# Side-chain swaps in a helical minibinder against a PDZ domain

Target, from a PDZ domain-containing protein: MSKSLKRKNHWTNKVHECVIERGQEGELGFEIRGGAESGHFPYLGEVKPGKVSYQSGKLVPEELVLEVNETPVAGLTIRDVLAVIKHCKDPIRIKCVKQGKLSS

Starting minibinder, 68 residues: PSRLERIRNRLISVIEGFENGIEPSLRELKNIMRESGQEAKRLKDEEKIKLAQELLRQAMYIWLMITQ

Structure prediction before any mutation:
């Protein structure tokens, strides 16, 4: 029996979720870089100190962005990821995972 | 067949290969994710949009399973 299709909880345990709220002017406080147009998955860029309103967790620069509020974004352009975020109501749940050595 | 159906068939092929011990191509999984996302943006039928998102999610899960 192949175990290649059994879902292992190990990778889900490496995924962490950050829950945030937008600032008063709708700002997020962080960048997203990469994206399908660059041949990379979306990942977190700069996270501005003190500019992110956290309910839980932390945004860690360089982590891959997998989902936003249960919408998978891992293979999307940055413009599309931002559009998904724009349509989310607060709080925004962002699932991230640490990048491996090479993701391409 | 529609583009969405072709993407679904490609993912099924990846899954069937994986069941038979063939390592999935990371490039193909990445392409499936990207193309599924394009379809989710392009399509207007809610059920087809949900299918496109599910194909993306399944390819993403396989990607994570391999790269963890």
């Amino acid at each position: 029996m192949s175990k290649s299709l059994k879902r292992k909880n190990h990778w889900t345990n490496k995924v962490h979720e950050c829950v945030i709220e937008r600032g008063q002017e709708g700002e997020l406080g962080f960048e997203i870089r990469g994206g399908a147009e660059s041949g990379h998955f979306p990942y977190l860029g700069e996270v501005k100190p003190g500019k992110v309103s956290y309910q839980s967790g932390k945004l860690v620069p360089e982590e891959l962005v997998l989902e936003v509020n249960e919408t998978p974004v891992a293979g999307l352009t940055i413009r599309d990821v931002l559009a998904v975020i724009k349509h989310c109501k607060d709080p925004i749940r962002i699932k991230c995972v640490k990048q491996g050595k090479l993701s391409s | 067949p529609s583009r969405l159906e072709r993407i679904r068939n490609r993912l099924i092929s990846v899954i069937e290969g994986f069941e038979n011990g063939i390592e999935p191509s990371l490039r193909e999984l990445k392409n499936i994710m990207r193309e599924s996302g394009q379809e989710a943006k392009r399509l207007k039928d809610e059920e087809k949009i949900k299918l496109a998102q599910e194909l993306l999610r399944q390819a993403m899960y396989i990607w994570l399973m391999i790269t963890q």

The binder met the target mainly through its second and third helices. Helix 2 lay against target A36, G39, F41, A74 and D80. Helix 3 ran from the target loop around P72, across target strand residues L66 and E67, to target W11.

All structures and binding effects described here were computed, not measured. Below, target residues are always labelled as such, and other residues belong to the binder. Each mutant was built from and compared with the reference, the best design up to that point.

## 1. L56Q

L56, in helix 3, rested against target P72 and L76. The swap was expected to improve binding greatly, and this mutant became the reference. Q56 still touched target P72 and added hydrogen bonds to the backbone of target P72 and A74. Its amide probably satisfied polar groups on this loop that leucine could only cover.

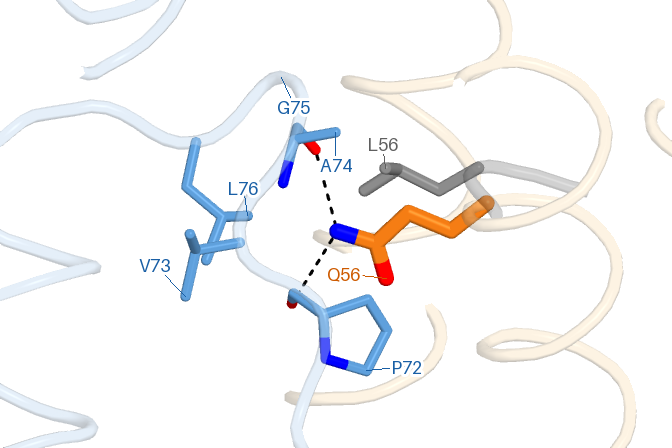
L56Q beside target P72, A74 and L76, with the old side chain gray, the new one orange and target residues blue. Throughout, dashed lines are the polar contacts of just the one model drawn; a bond that most other predictions lack is treated as absent in the text.

## 2. Q56L/W63M/I66E

In helix 3, Q56 bonded to the target loop, W63 lay against target F41, and I66 grazed target K8 and L102. With these swaps, recognition was predicted to deteriorate sharply, so the reference stood. No reliable pose emerged. Losing the glutamine's bonds plausibly contributed, but the effects could not be separated here.

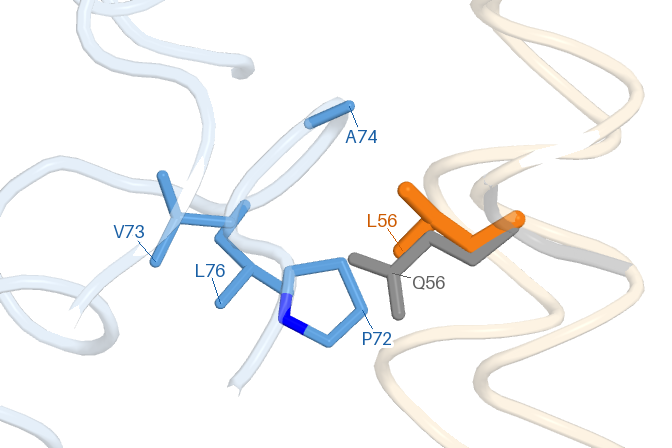
Q56L overlaid on the reference pose, with target P72, V73, A74 and L76.

## 3. Q53G

Q53, in helix 3, leaned on target P72. With glycine there, modelled binding went down, and the swap was dropped. The binder adopted a different pose, with G53 only brushing target A36 and G75. Glycine removes side-chain packing and favors helices poorly, and either effect could have unsettled the fit.

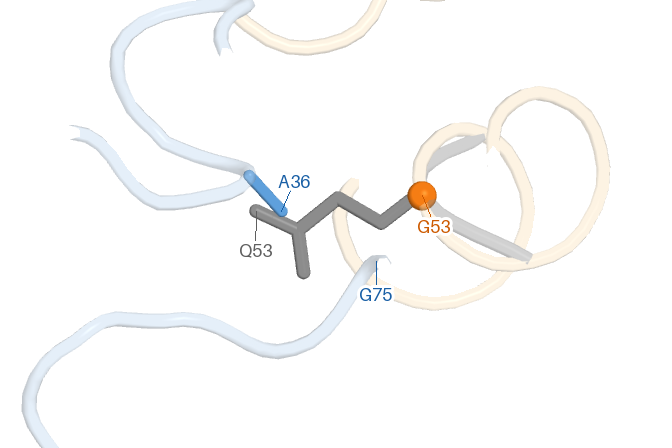
Q53G near target A36 and G75, with the reference overlaid on the mutant's pose.

## 4. F18Y/E19N/K30F

In helix 1, F18 touched target L5 and E19 had no lasting contact. K30, in helix 2, hydrogen-bonded to the backbone of target G39. The swaps were expected to improve binding, and all three entered the reference.

F30 packed against target A36, G39, H40 and G75, while M33 gained contact with target F41. Neither Y18 nor N19 engaged the target steadily. Glycines leave backbone exposed for a flat ring to lie on, making K30F a plausible contributor, although it was never tested alone.

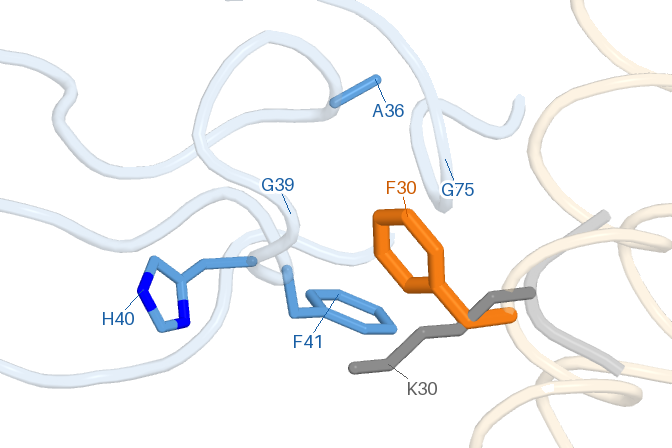
K30F among target A36, G39, H40, F41 and G75.

## 5. M65D

M65, late in helix 3, had no steady partner on the target. With aspartate in its place, recognition was predicted to improve, and the mutant became the reference. D65 hydrogen-bonded to target W11. A carboxylate can accept a bond from the indole NH, which probably put an idle position to use.

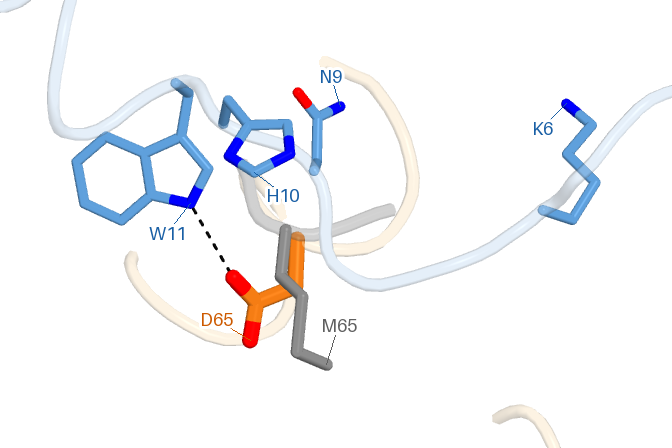
M65D with target K6, N9, H10 and W11.

## 6. S13E

S13, in helix 1, made no lasting contact with the target. Computed binding stayed about level after the swap, and the reference was kept. E13 likewise found no partner, which probably explains why the added charge mattered little.

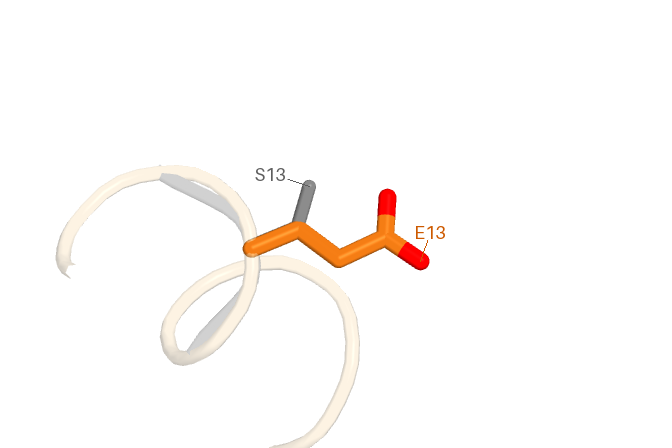
S13E, with no target residue near enough to be drawn.

## 7. L64Y

L64, in helix 3, nestled against target W11 and L66. Tyrosine was expected to weaken binding greatly and was not retained. Y64 touched target W11, L64 and V97 and bonded to the backbone of target K98, but left target L66. D65 lost its bond to target W11, and Q68 lost its hold on target W11 and G100. The larger ring apparently made its contacts at its neighbors' expense.

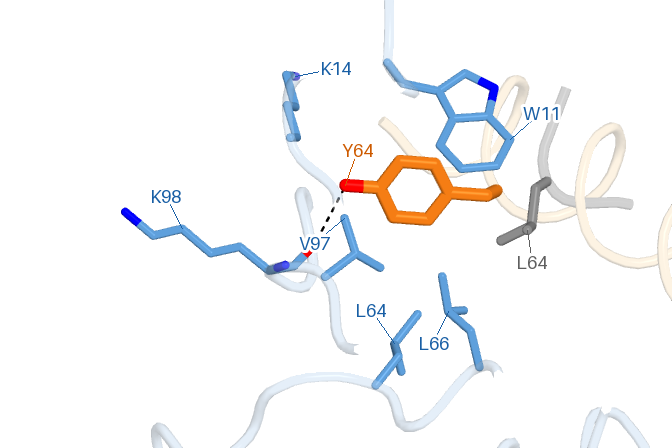
L64Y with target W11, L64, L66, V97 and K98.

## 8. D65V

D65 hydrogen-bonded to target W11. Once valine replaced it, recognition was predicted to deteriorate severely, so aspartate stayed. V65 merely skimmed target R7 and W11. Valine's side chain cannot accept a hydrogen bond, and its branching suits helices poorly, so both properties may have counted.

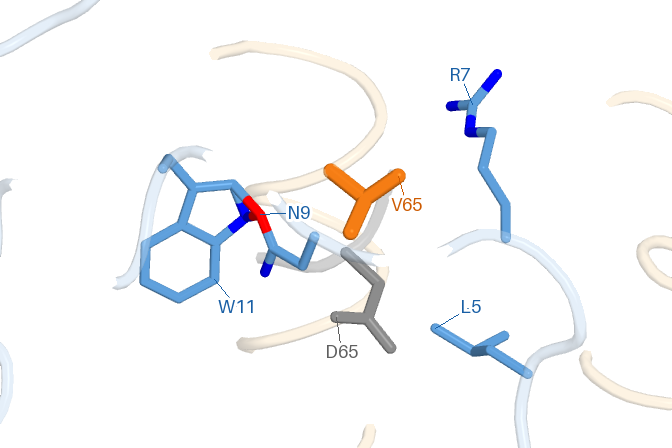
D65V near target L5, R7, N9 and W11.

## 9. L64F/D65K/T67S

L64 contacted target W11 and L66, D65 bonded to target W11, and T67, also in helix 3, had no steady contact. With these swaps, modelled binding fell steeply, and the reference remained.

The pose shifted. F64 spread over target W11, F41, L64, L66 and V97, K65 scarcely reached target W11, and S67 stayed unengaged. Q68 lost its bond to target G100. Broader packing seemingly failed to repay the lost hydrogen bonds, though no single swap could be blamed.

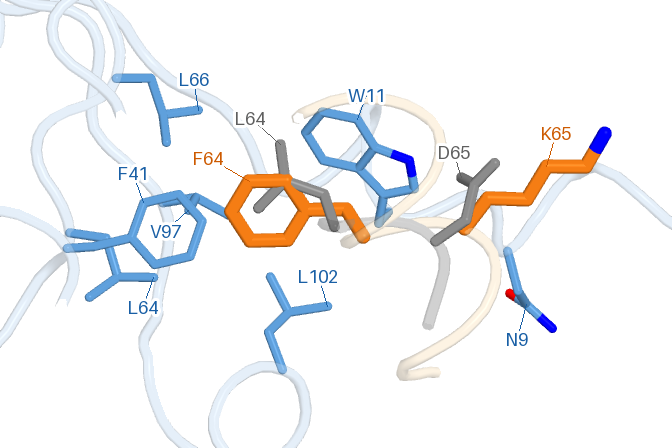
L64F and D65K with target W11, F41, L64, L66 and V97.

## 10. R34W/Q56V/Q68N

R34, in helix 2, lay on target A36 and G75, and Q56 bonded to target P72 and A74. The terminal Q68 touched target W11 and L64 and bonded to the backbone of target G100. The combination was expected to weaken binding greatly and was set aside.

W34 met target A36 and T77, while N68 formed hydrogen bonds with target H10, K98 and G100. V56 touched target P72 and A74 without bonding to them. That loss was a likely cost, although the other swaps may have added to it.

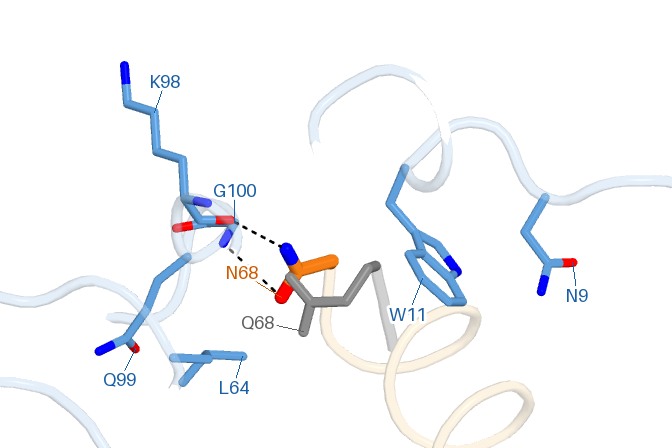
Q68N with target W11, L64, K98, Q99 and G100.

## 11. F30V/R57N/M60Y

F30 covered the patch around target G39. In helix 3, R57 formed a salt bridge with target E67, and M60 sat against target F41, L66 and A74. With all three replaced, recognition was predicted to deteriorate sharply, and the reference was unchanged. The mutant could not be placed with confidence, so no contacts were available to explain the result.

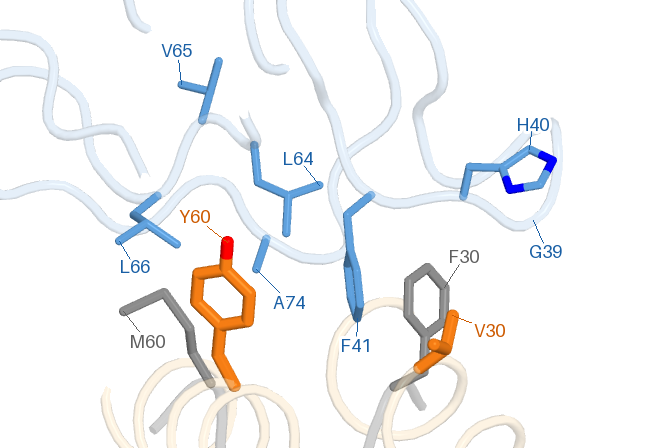
M60Y and F30V with target G39, H40, F41, L66 and A74.

## 12. L64W

L64 packed against target W11 and L66. With tryptophan there, computed binding dropped far below that of the reference, which kept leucine. W64 reached target H10, W11, K14 and V97 and bonded to the backbone of target K98. Its contact with target L66 disappeared, as did the bond from D65 to target W11. Like tyrosine, it was probably too bulky.

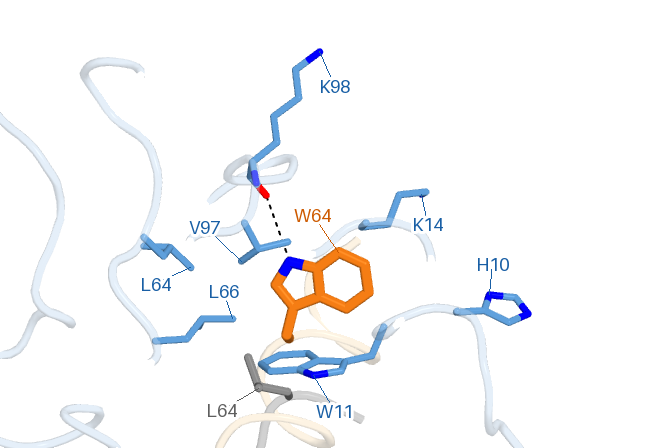
L64W with target H10, W11, K14, L66, V97 and K98.

## 13. R57P

R57 paired with target E67, bonded to the backbone of target E70 and touched target P72. Proline was expected to weaken binding greatly and was discarded. The pose shifted, and P57 retained only the contact with target P72. Besides removing the polar interactions, proline may have distorted helix 3, since it lacks a backbone NH.

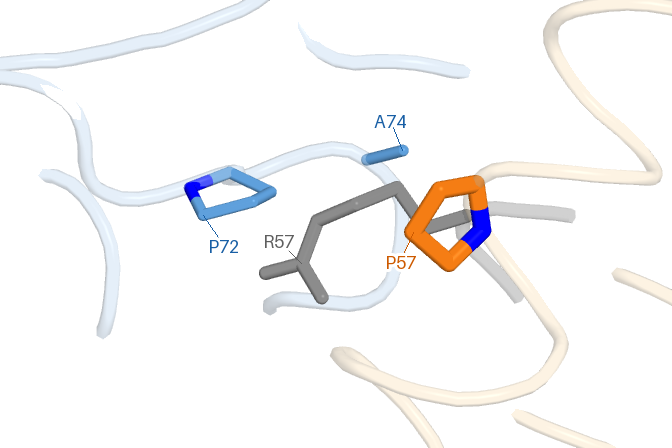
R57P beside target P72 and A74, with the reference overlaid on the mutant's pose.

## 14. M33D

M33, in helix 2, rested on target F41 and A74. With aspartate, recognition was predicted to continue almost unaltered, and the reference kept methionine. D33 preserved those contacts and bonded to the backbone of target G75. However, F30 and R34 left target G75, and Q56 lost its bond to target A74. Gains and losses may have roughly cancelled.

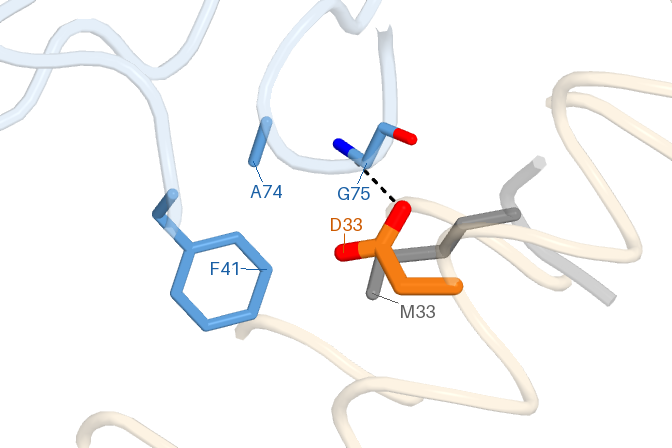
M33D with target F41, A74 and G75.

## 15. Q56W

Q56 hydrogen-bonded to the backbone of target P72 and A74. When tryptophan took its place, modelled binding went down sharply, and glutamine was retained. W56 covered target P72, V73, A74 and L76 but bonded only to target A74. M33 and Q53 also lost contact with this loop, suggesting that the indole crowded them away.

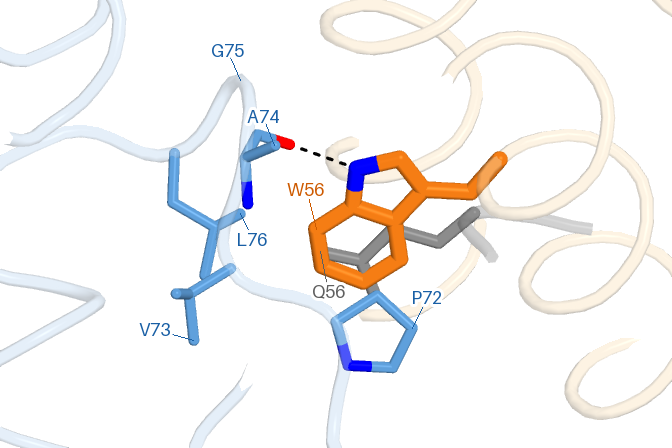
Q56W along the target loop from P72 to L76.

## 16. F30H

F30 lay across target A36, G39, H40 and G75. Histidine was expected to weaken binding and was not carried forward. H30 reached only target A36 and G39. The smaller, more polar ring probably covered this patch less effectively.

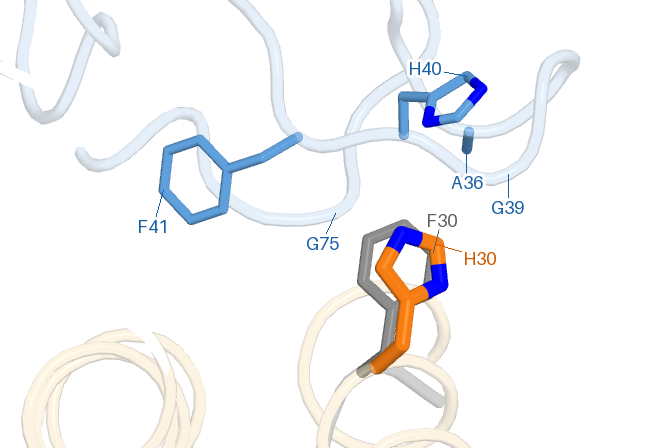
F30H with target A36, G39, H40, F41 and G75.

## 17. Q56Y

Q56 bridged the backbone of target P72 and A74. With tyrosine substituted, recognition was predicted to deteriorate greatly, leaving the reference in place. Y56 bonded to the backbone of target L66 and A74, the pose shifted, and helix 2 traded away some packing. The long, rigid side chain apparently could not place its hydroxyl without moving the binder.

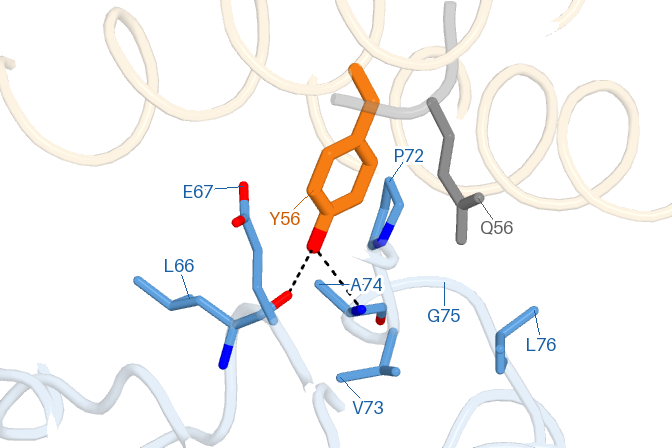
Q56Y with target L66, E67, P72 and A74.

## 18. Q56L

This swap restored the starting leucine where Q56 bonded to target P72 and A74. Computed binding fell steeply, and the reference held. In a shifted pose, L56 touched only target G75. Consistent with mutant 1, a side chain of similar size seemed insufficient without the amide.

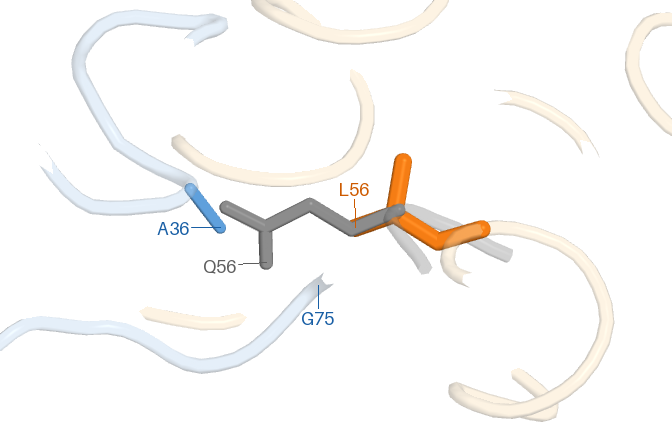
Q56L near target A36 and G75, with the reference overlaid on the mutant's pose.

## What the target wants from a binder

The best design was mutant 5, carrying F18Y/E19N/K30F/L56Q/M65D. It was predicted to bind far better than the start, and its interface was modelled with confidence.

Final sequence: PSRLERIRNRLISVIEGYNNGIEPSLRELFNIMRESGQEAKRLKDEEKIKLAQELQRQAMYIWLDITQ

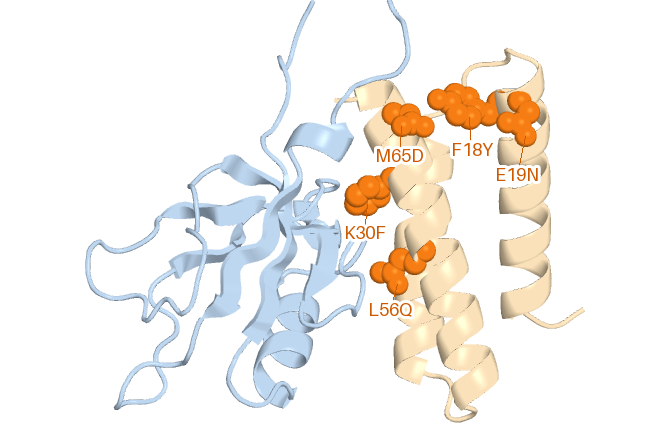
The final complex, with the target pale blue, the binder pale orange and side chains that differ from the start as orange spheres.

The predictions favored well-fitted polar groups along helix 3. The clearest was glutamine at 56, bonding to the backbone of target P72 and A74, where leucine, tryptophan and tyrosine all fared far worse. They also favored aspartate at 65 for target W11 and arginine at 57 for target E67, although proline was the only swap tested alone at 57.

For packing, they favored phenylalanine over histidine at 30, against the patch around target G39, and a compact leucine at 64, against target W11 and L66. M60 and W63 covered target F41 but were never changed alone. Positions 13 and 33 tolerated an acidic side chain without predicted gain.

The predictions disfavored aromatic bulk at 56 and 64, hydrophobic side chains at 65, glycine at 53 and proline at 57. New contacts brought no predicted benefit when they displaced the existing hydrogen bonds to target W11 or the target P72 loop.